# Substitutions in a minibinder against a head-tail adaptor protein

The target is a head-tail adaptor protein from Bacillota.

Target sequence: MSYAEKFLNSKGQDCIIDRVPPISTKVSIKRSTKASRDLGIRESYWEGLILADSNLKSGEIITIRDNKYLVQSTNYDPASMEYAFFSAKCNATIQHKRDVEEIDDSNNIIQVWETINPDVACYGEIVTSRIRQEEPGLLDNTIYIFQVPKTLGVIMLDRFVHSGKNYEVVSIDNVGLEGVDRIQLAVDIRTD

Starting binder sequence: SVAQALIEGAKELREGNYPASDWRSLIFMLEAEIEETPPGTPDYRQLMRDLADSRAKLRELEQ

The two are predicted to dock like this:
């Protein structure tokens, strides 16, 4: 048993991993200095050490005190018996919807918006001129970039509801992070 | 307190024969606790000293 494992068990912060059922564990978390070069968003990214028996994975949501974090990467160190992780502090809760086909009473095929998940904790950024300079793959109509768990199974043209407004998925970057999708959202003018 | 436990942990690591992995974890937790400790307090000053000493020790171990 490593010193850090002993310390986390006795003095670590309480952490709930969003699983079925939820998992309680112990964590040490701090703001990331590795992300300090990003546009004054040092408060957005957090690093942690978590007990090895958590088996924490990229794309999971964890809760520490009153804050939720979307885990972006993990690294297991067998010498310390810990996972180190890097995470985004969630700043939004959004609804995930999909256009699906149904058959009405007249046997016509109609399109309806199905709620896939009513409450998704995620990390979102408004696209600024500085972000456009640093992110070469942004579409002209992109308003937001959101990071969400890959397990949501987001597909192109899905709808996200944020602050009472509808947004459309116009790009999905599923390459950079194992368990996280970075999605580009544009204003969604399609009817309800 | 978490600060006092870390101060005692730094002493334990200095007095023992612990691998570099334990020193890296201690340094992480010292940094995390310093971030939550008001500057100008005795705990803050001690944590900062232990952090500096721990970093020096890790450099020795990794030579």
């Amino acid at each position: 048993m490593s010193y850090a494992e002993k310390f986390l068990n006795s003095k670590g912060q309480d952490c709930i991993i969003d699983r079925v059922p939820p998992i309680s564990t112990k964590v040490s978390i701090k703001r990331s200095t590795k992300a300090s070069r990003d546009l004054g968003i040092r408060e957005s990214y957090w690093e942690g050490l978590i007990l090895a028996d958590s088996n924490l994975k990229s794309g999971e949501i964890i809760t520490i005190r009153d804050n939720k974090y979307l885990v972006q990467s993990t690294n297991y160190d067998p010498a310390s018996m810990e996972y180190a992780f890097f995470s985004a502090k969630c700043n939004a809760t959004i609804q995930h919807k999909r256009d699906v086909e149904e058959i009405d009473d007249s046997n016509n095929i109609i399109q309806v918006w199905e709620t896939i998940n009513p409450d998704v904790a995620c990390y979102g950024e408004i696209v600024t001129s500085r972000i456009r300079q640093e992110e070469p793959g942004l579409l002209d109509n992109t308003i937001y970039i959101f990071q969400v768990p890959k397990t949501l199974g987001v597909i192109m043209l899905d709808r996200f509801v944020h602050s009472g407004k509808n947004y459309e998925v116009v790009s999905i970057d599923n390459v950079g992070l194992e368990g996280v999708d970075r999605i580009q959202l544009a204003v969604d003018i399609r009817t309800d | 307190s978490v600060a006092q436990a870390l101060i005692e942990g730094a002493k334990e690591l200095r007095e023992g024969n612990y691998p570099a992995s334990d020193w890296r974890s201690l340094i992480f937790m010292l940094e995390a606790e310093i971030e939550e400790t008001p500057p100008g307090t005795p705990d803050y000053r001690q944590l900062m000293r232990d952090l500096a000493d721990s970093r020096a020790k890790l450099r020795e171990l990794e030579q």

All structures and effects on binding described here are computed predictions, not measurements.

## 1. Phe28 to Arg

Binder Phe28, on helix 2, lies against target strand residues Ser28, Lys30, Glu47, Gly48 and Leu49. Substituting Arg is predicted to be very harmful, so the starting design remains the baseline. The variant cannot be placed reliably on the target. A flexible, charged side chain is probably a poor replacement for a flat ring on this surface.

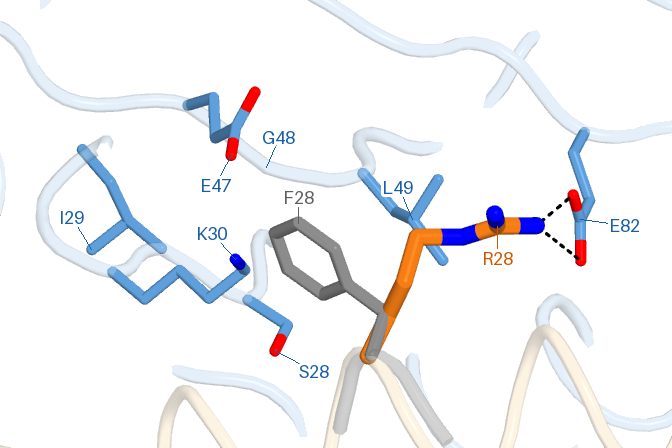
Phe28 to Arg near target Ser28, Lys30, Glu47 and Leu49, with the old side chain gray, the new one orange and target residues blue. These views use one predicted model apiece and draw its polar contacts as dashes; a bond that most other predictions lack is treated as absent in the text.

## 2. Ser21 to Asp

Ser21, on binder helix 2, touches Ala79 in a target loop. With Asp here, predicted affinity is lower, and Ser stays. The new carboxylate sits close to target Asp77, which suggests repulsion between like charges.

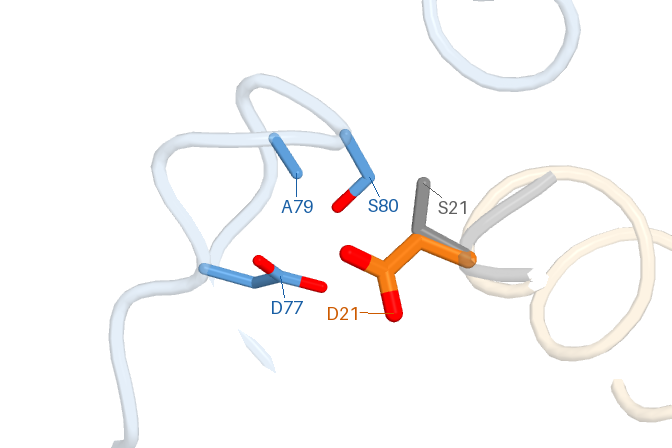
Ser21 to Asp, with target Asp77, Ala79 and Ser80.

## 3. Ala32 to Val

Ala32, on binder helix 2, only grazes target Ser28, Ile29 and Lys30. Val gives much lower predicted affinity and is not kept.

Val presses against target Ile29 and Lys30, and contacts shift elsewhere. Binder Glu12, Tyr18 and Asp22 gain contacts with target Tyr3 or Ala4, while binder Met29 loses both residues and binder Val2 leaves target Phe7. The branched side chain may be too bulky here, displacing the helix.

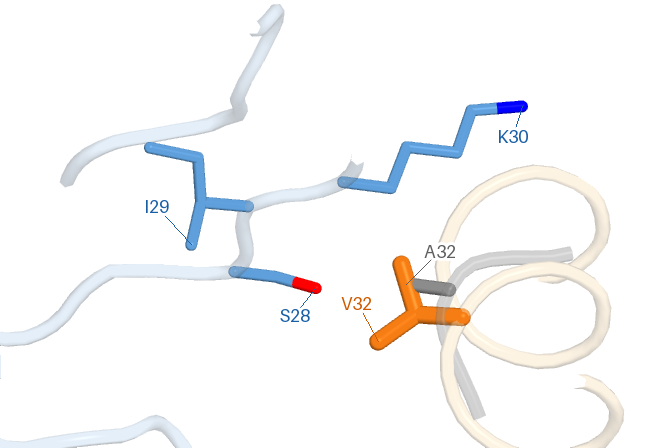
Ala32 to Val, with target Ser28, Ile29 and Lys30.

## 4. Glu36 to Val

Glu36, on binder helix 2, forms a salt bridge with target Arg65. Val is predicted to be harmless but no improvement, so the baseline stands. It makes no lasting target contact, although binder Ser25 now touches target Ala4. The salt bridge appears to contribute little.

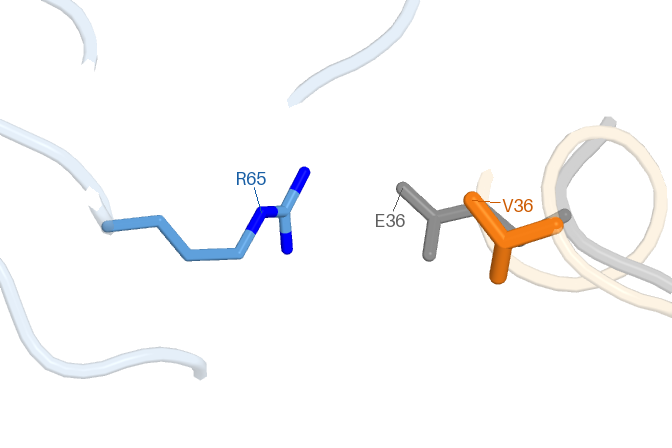
Glu36 to Val, with target Arg65.

## 5. Phe28 to Tyr

This substitution adds a hydroxyl to the binder ring that covers target Ser28, Lys30 and Glu47 through Leu49. Predicted affinity is much lower, and Phe is retained. No dependable bound arrangement emerges, so the cause is uncertain. The site may lack room or a hydrogen-bond partner for a polar tip, which would also fit the Arg result.

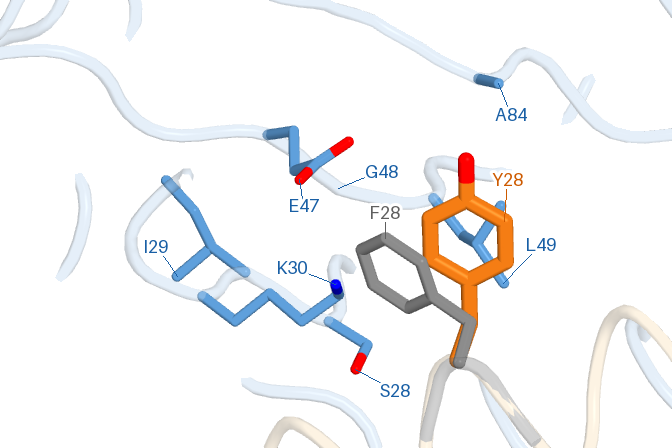
Phe28 to Tyr, with target Ser28, Lys30, Glu47, Gly48 and Leu49.

## 6. Glu35 to Tyr

Glu35, on binder helix 2, rests against target Lys30 and engages target Arg31 through a salt bridge and a hydrogen bond to its backbone. The change to Tyr is predicted to be harmful and is dropped. Tyr touches Arg31 and hydrogen-bonds to it, but the salt bridge and Lys30 contact disappear, and binder Met29 loses target Tyr3. Either added bulk or lost charge beside these basic residues could be responsible.

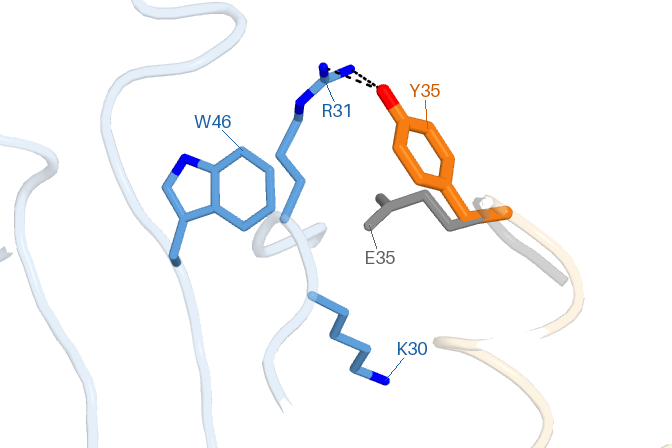
Glu35 to Tyr, with target Lys30, Arg31 and Trp46.

## 7. Asp22 to Glu

Asp22, on binder helix 2, touches target Tyr3 and hydrogen-bonds to its backbone. Lengthening it to Glu is predicted to be helpful, and this variant becomes the baseline.

Glu22 contacts target Ser2 and Tyr3 and hydrogen-bonds to the backbones of both Tyr3 and Ala4. The extra methylene probably helps the carboxylate reach the free amide groups at the start of the target helix. Elsewhere, binder Val2 moves from target Phe7 to Lys11, binder Ala5 loses target Phe7, and binder Met29 loses target Ala4.

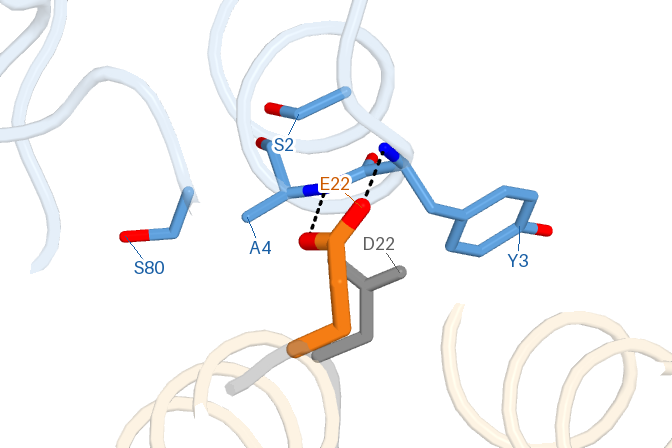
Asp22 to Glu, with target Ser2, Tyr3 and Ala4.

## 8. Val2 to Tyr

Val2, on binder helix 1, now leans on target Lys11. Tyr makes predicted affinity much lower, so Val remains. The ring touches both target Lys11 and Gly12, and these contacts do not explain the loss.

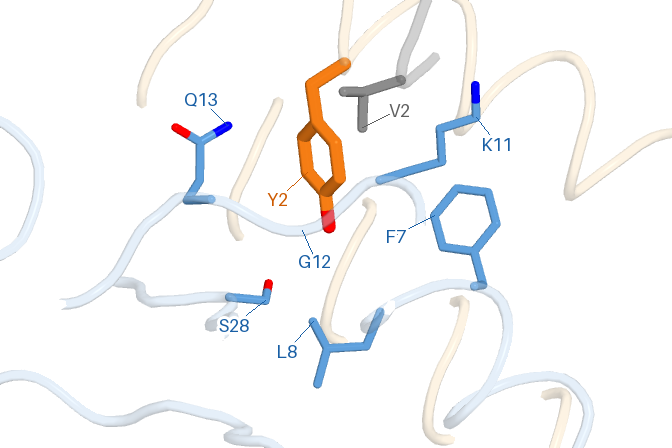
Val2 to Tyr, with target Phe7, Lys11 and Gly12.

## 9. Glu36 to Lys

Lys reverses the charge of binder Glu36, the partner of target Arg65. Predicted affinity is essentially unchanged, and the baseline keeps Glu. Lys hydrogen-bonds to target Gln13 instead, while binder Glu35 gains packing against target Arg31. These contacts might compensate, but the Val result suggests there is little to replace.

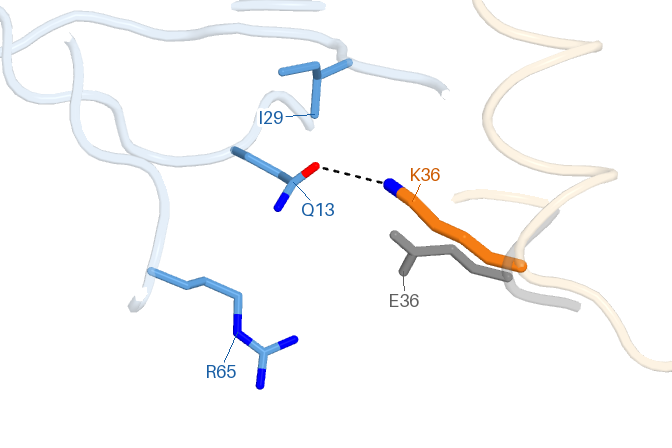
Glu36 to Lys, with target Gln13, Ile29 and Arg65.

## 10. Tyr18 to Glu

Tyr18 sits in a binder loop and just brushes target Tyr3. Replacing it with Glu is predicted to be harmful, and Tyr stays.

Glu18 has no stable target contact. Binder Val2 and Ala5 regain target Phe7 and binder Met29 regains target Ala4, but binder Glu22 loses its hydrogen bond to Ala4. The effect may therefore be indirect, through the positioning of Glu22.

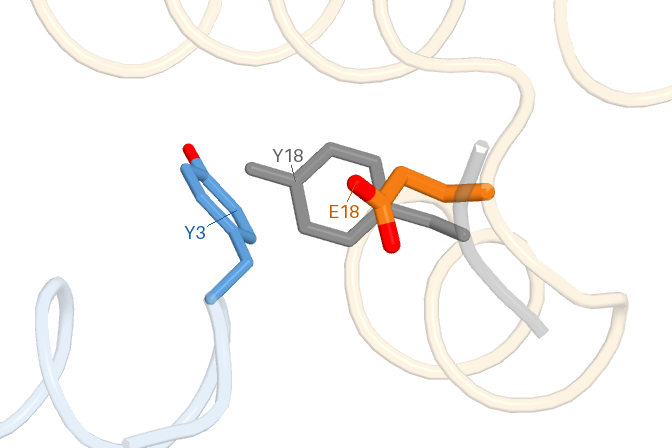
Tyr18 to Glu, with target Tyr3.

## 11. Leu6 to Ile

Leu6, on binder helix 1, sits against Phe7 of the target helix. Its isomer Ile is predicted to be very harmful and is not adopted. Ile makes no sustained contact with the target. Branching closer to the backbone probably leaves it unable to meet the ring as Leu does, despite their similar hydrophobicity.

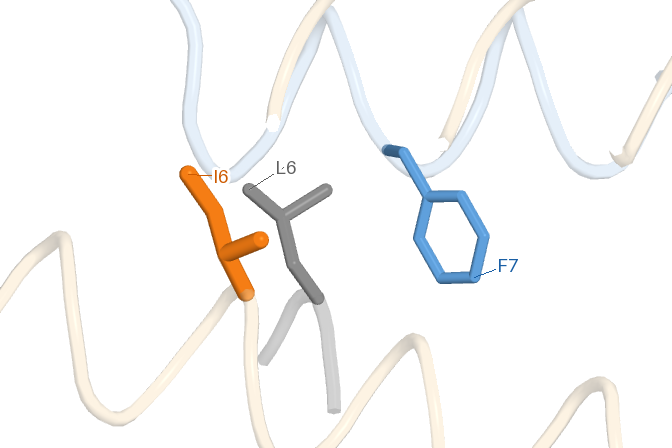
Leu6 to Ile, with target Phe7.

## 12. Glu31 to Gln

Glu31, on binder helix 2, lies along target Lys30 and forms a salt bridge with it. The neutral amide is predicted to be harmless, leaving the baseline as it is. Gln keeps the packing without the salt bridge, and binder Ala5 regains target Phe7. The charge here seems dispensable.

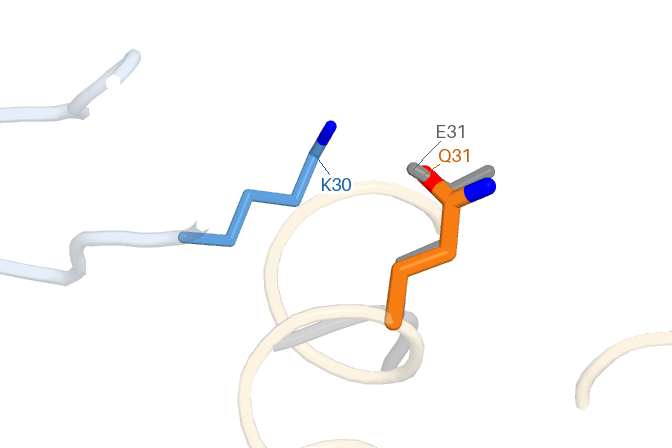
Glu31 to Gln, with target Lys30.

## 13. Glu36 to Asn

A shorter, neutral side chain replaces binder Glu36 opposite target Arg65. Predicted affinity hardly moves, and the substitution is not carried forward. Asn finds no steady partner on the target. With Val and Lys also tolerated, this position probably carries little of the interface.

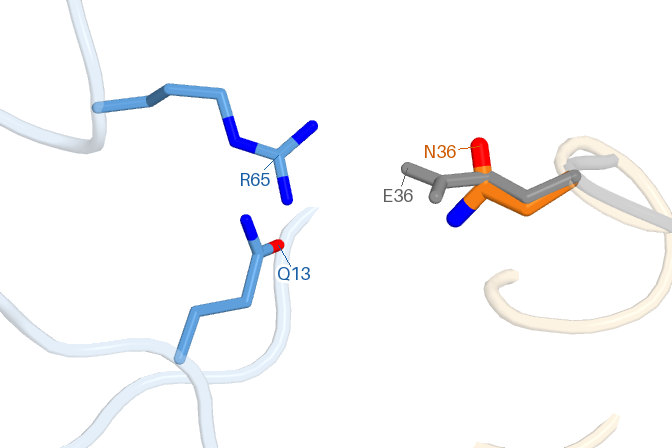
Glu36 to Asn, with target Gln13 and Arg65.

## 14. Glu35 to Asp

Asp shortens binder Glu35, which contacts target Lys30 and Arg31, while preserving its charge. The substitution is predicted to be harmless, with no gain, so Glu stays. Asp scarcely reaches either residue, and binder Val2 loses target Lys11. The direct bonds to Arg31 thus seem unnecessary, and the Tyr penalty more likely reflects bulk or the loss of nearby negative charge.

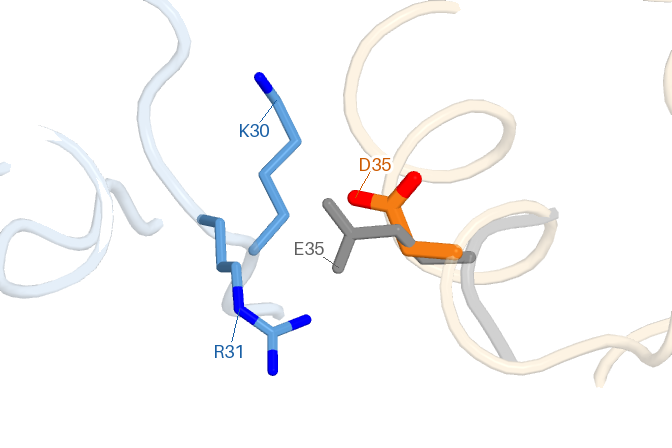
Glu35 to Asp, with target Lys30 and Arg31.

## 15. Glu22 to Gln

Binder Glu22 touches target Ser2 and Tyr3 and hydrogen-bonds to the backbones of Tyr3 and Ala4. Predicted affinity is lower with Gln, and Glu is retained.

Gln keeps both hydrogen bonds and the Ser2 contact but no longer packs against Tyr3, while binder Glu35 gains packing on target Arg31. The start of a helix carries partial positive charge, so a carboxylate probably suits it better than an amide. Taken with the Asp result, this suggests that both reach and charge matter.

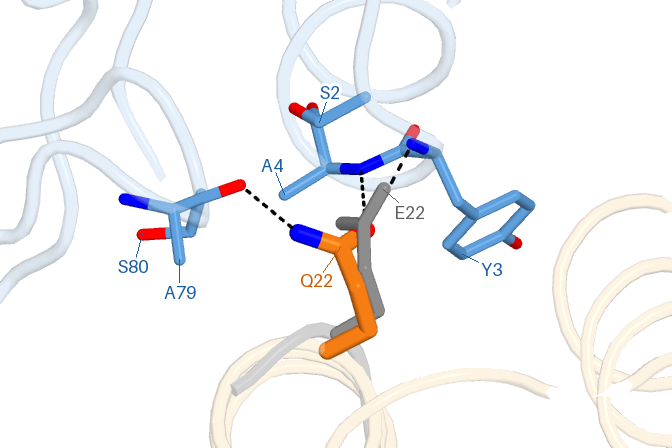
Glu22 to Gln, with target Ser2, Tyr3 and Ala4.

## 16. Met29 to Phe

In the baseline, Met29 on binder helix 2 contacts only target Phe7. Phe gives higher predicted affinity, and this variant becomes the baseline.

The ring meets Tyr3, Ala4, Phe7 and Leu8 of the target helix, along with target strand residues Ser28 and Leu49. Neighbouring binder Phe28 also gains target Ile29. A broad, rigid ring probably fills the largely nonpolar space between helix and strands more completely than Met does.

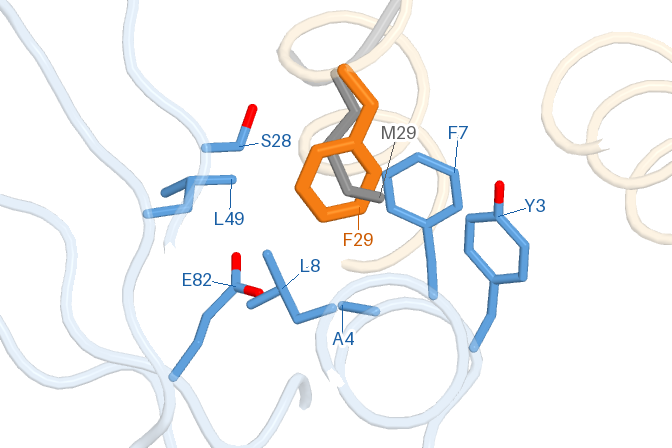
Met29 to Phe, with target Tyr3, Ala4, Phe7, Leu8, Ser28 and Leu49.

## The final design

The best design combines Asp22 to Glu with Met29 to Phe, and its predicted affinity is much higher than that of the starting binder.

Final binder sequence: SVAQALIEGAKELREGNYPASEWRSLIFFLEAEIEETPPGTPDYRQLMRDLADSRAKLRELEQ

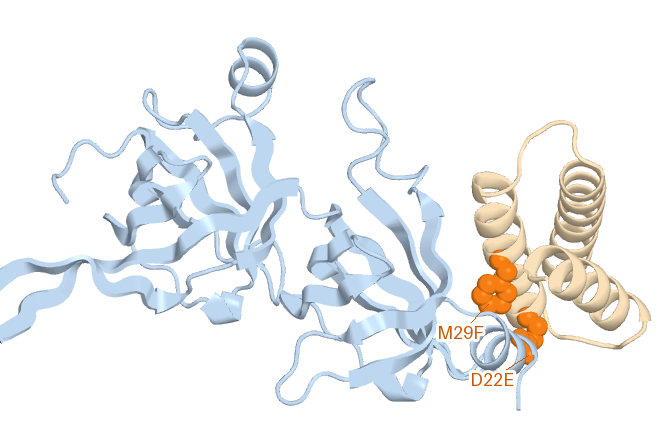
The final complex, with the target pale blue, the binder pale orange and the substituted binder side chains Glu22 and Phe29 as orange spheres.

## What this target wants from a binder

The predictions favor an aromatic centre on binder helix 2, with Phe28 against the target strands and Phe29 between those strands and the target helix. They also favor Glu at binder position 22, long and charged enough to cap that helix, and Leu at position 6 against target Phe7. Binder position 32 does better as small Ala than as Val. The peripheral salt bridges appear less important: position 35 accepts either acid, position 31 accepts Gln, and position 36 tolerates nonpolar, polar and basic side chains.

In the binder, the predictions argue against polar-tipped Arg or Tyr at position 28, β-branched residues at 6 and 32, bulky Tyr at 2 and 35, Glu in place of Tyr18, and a negative charge at 21 beside target Asp77.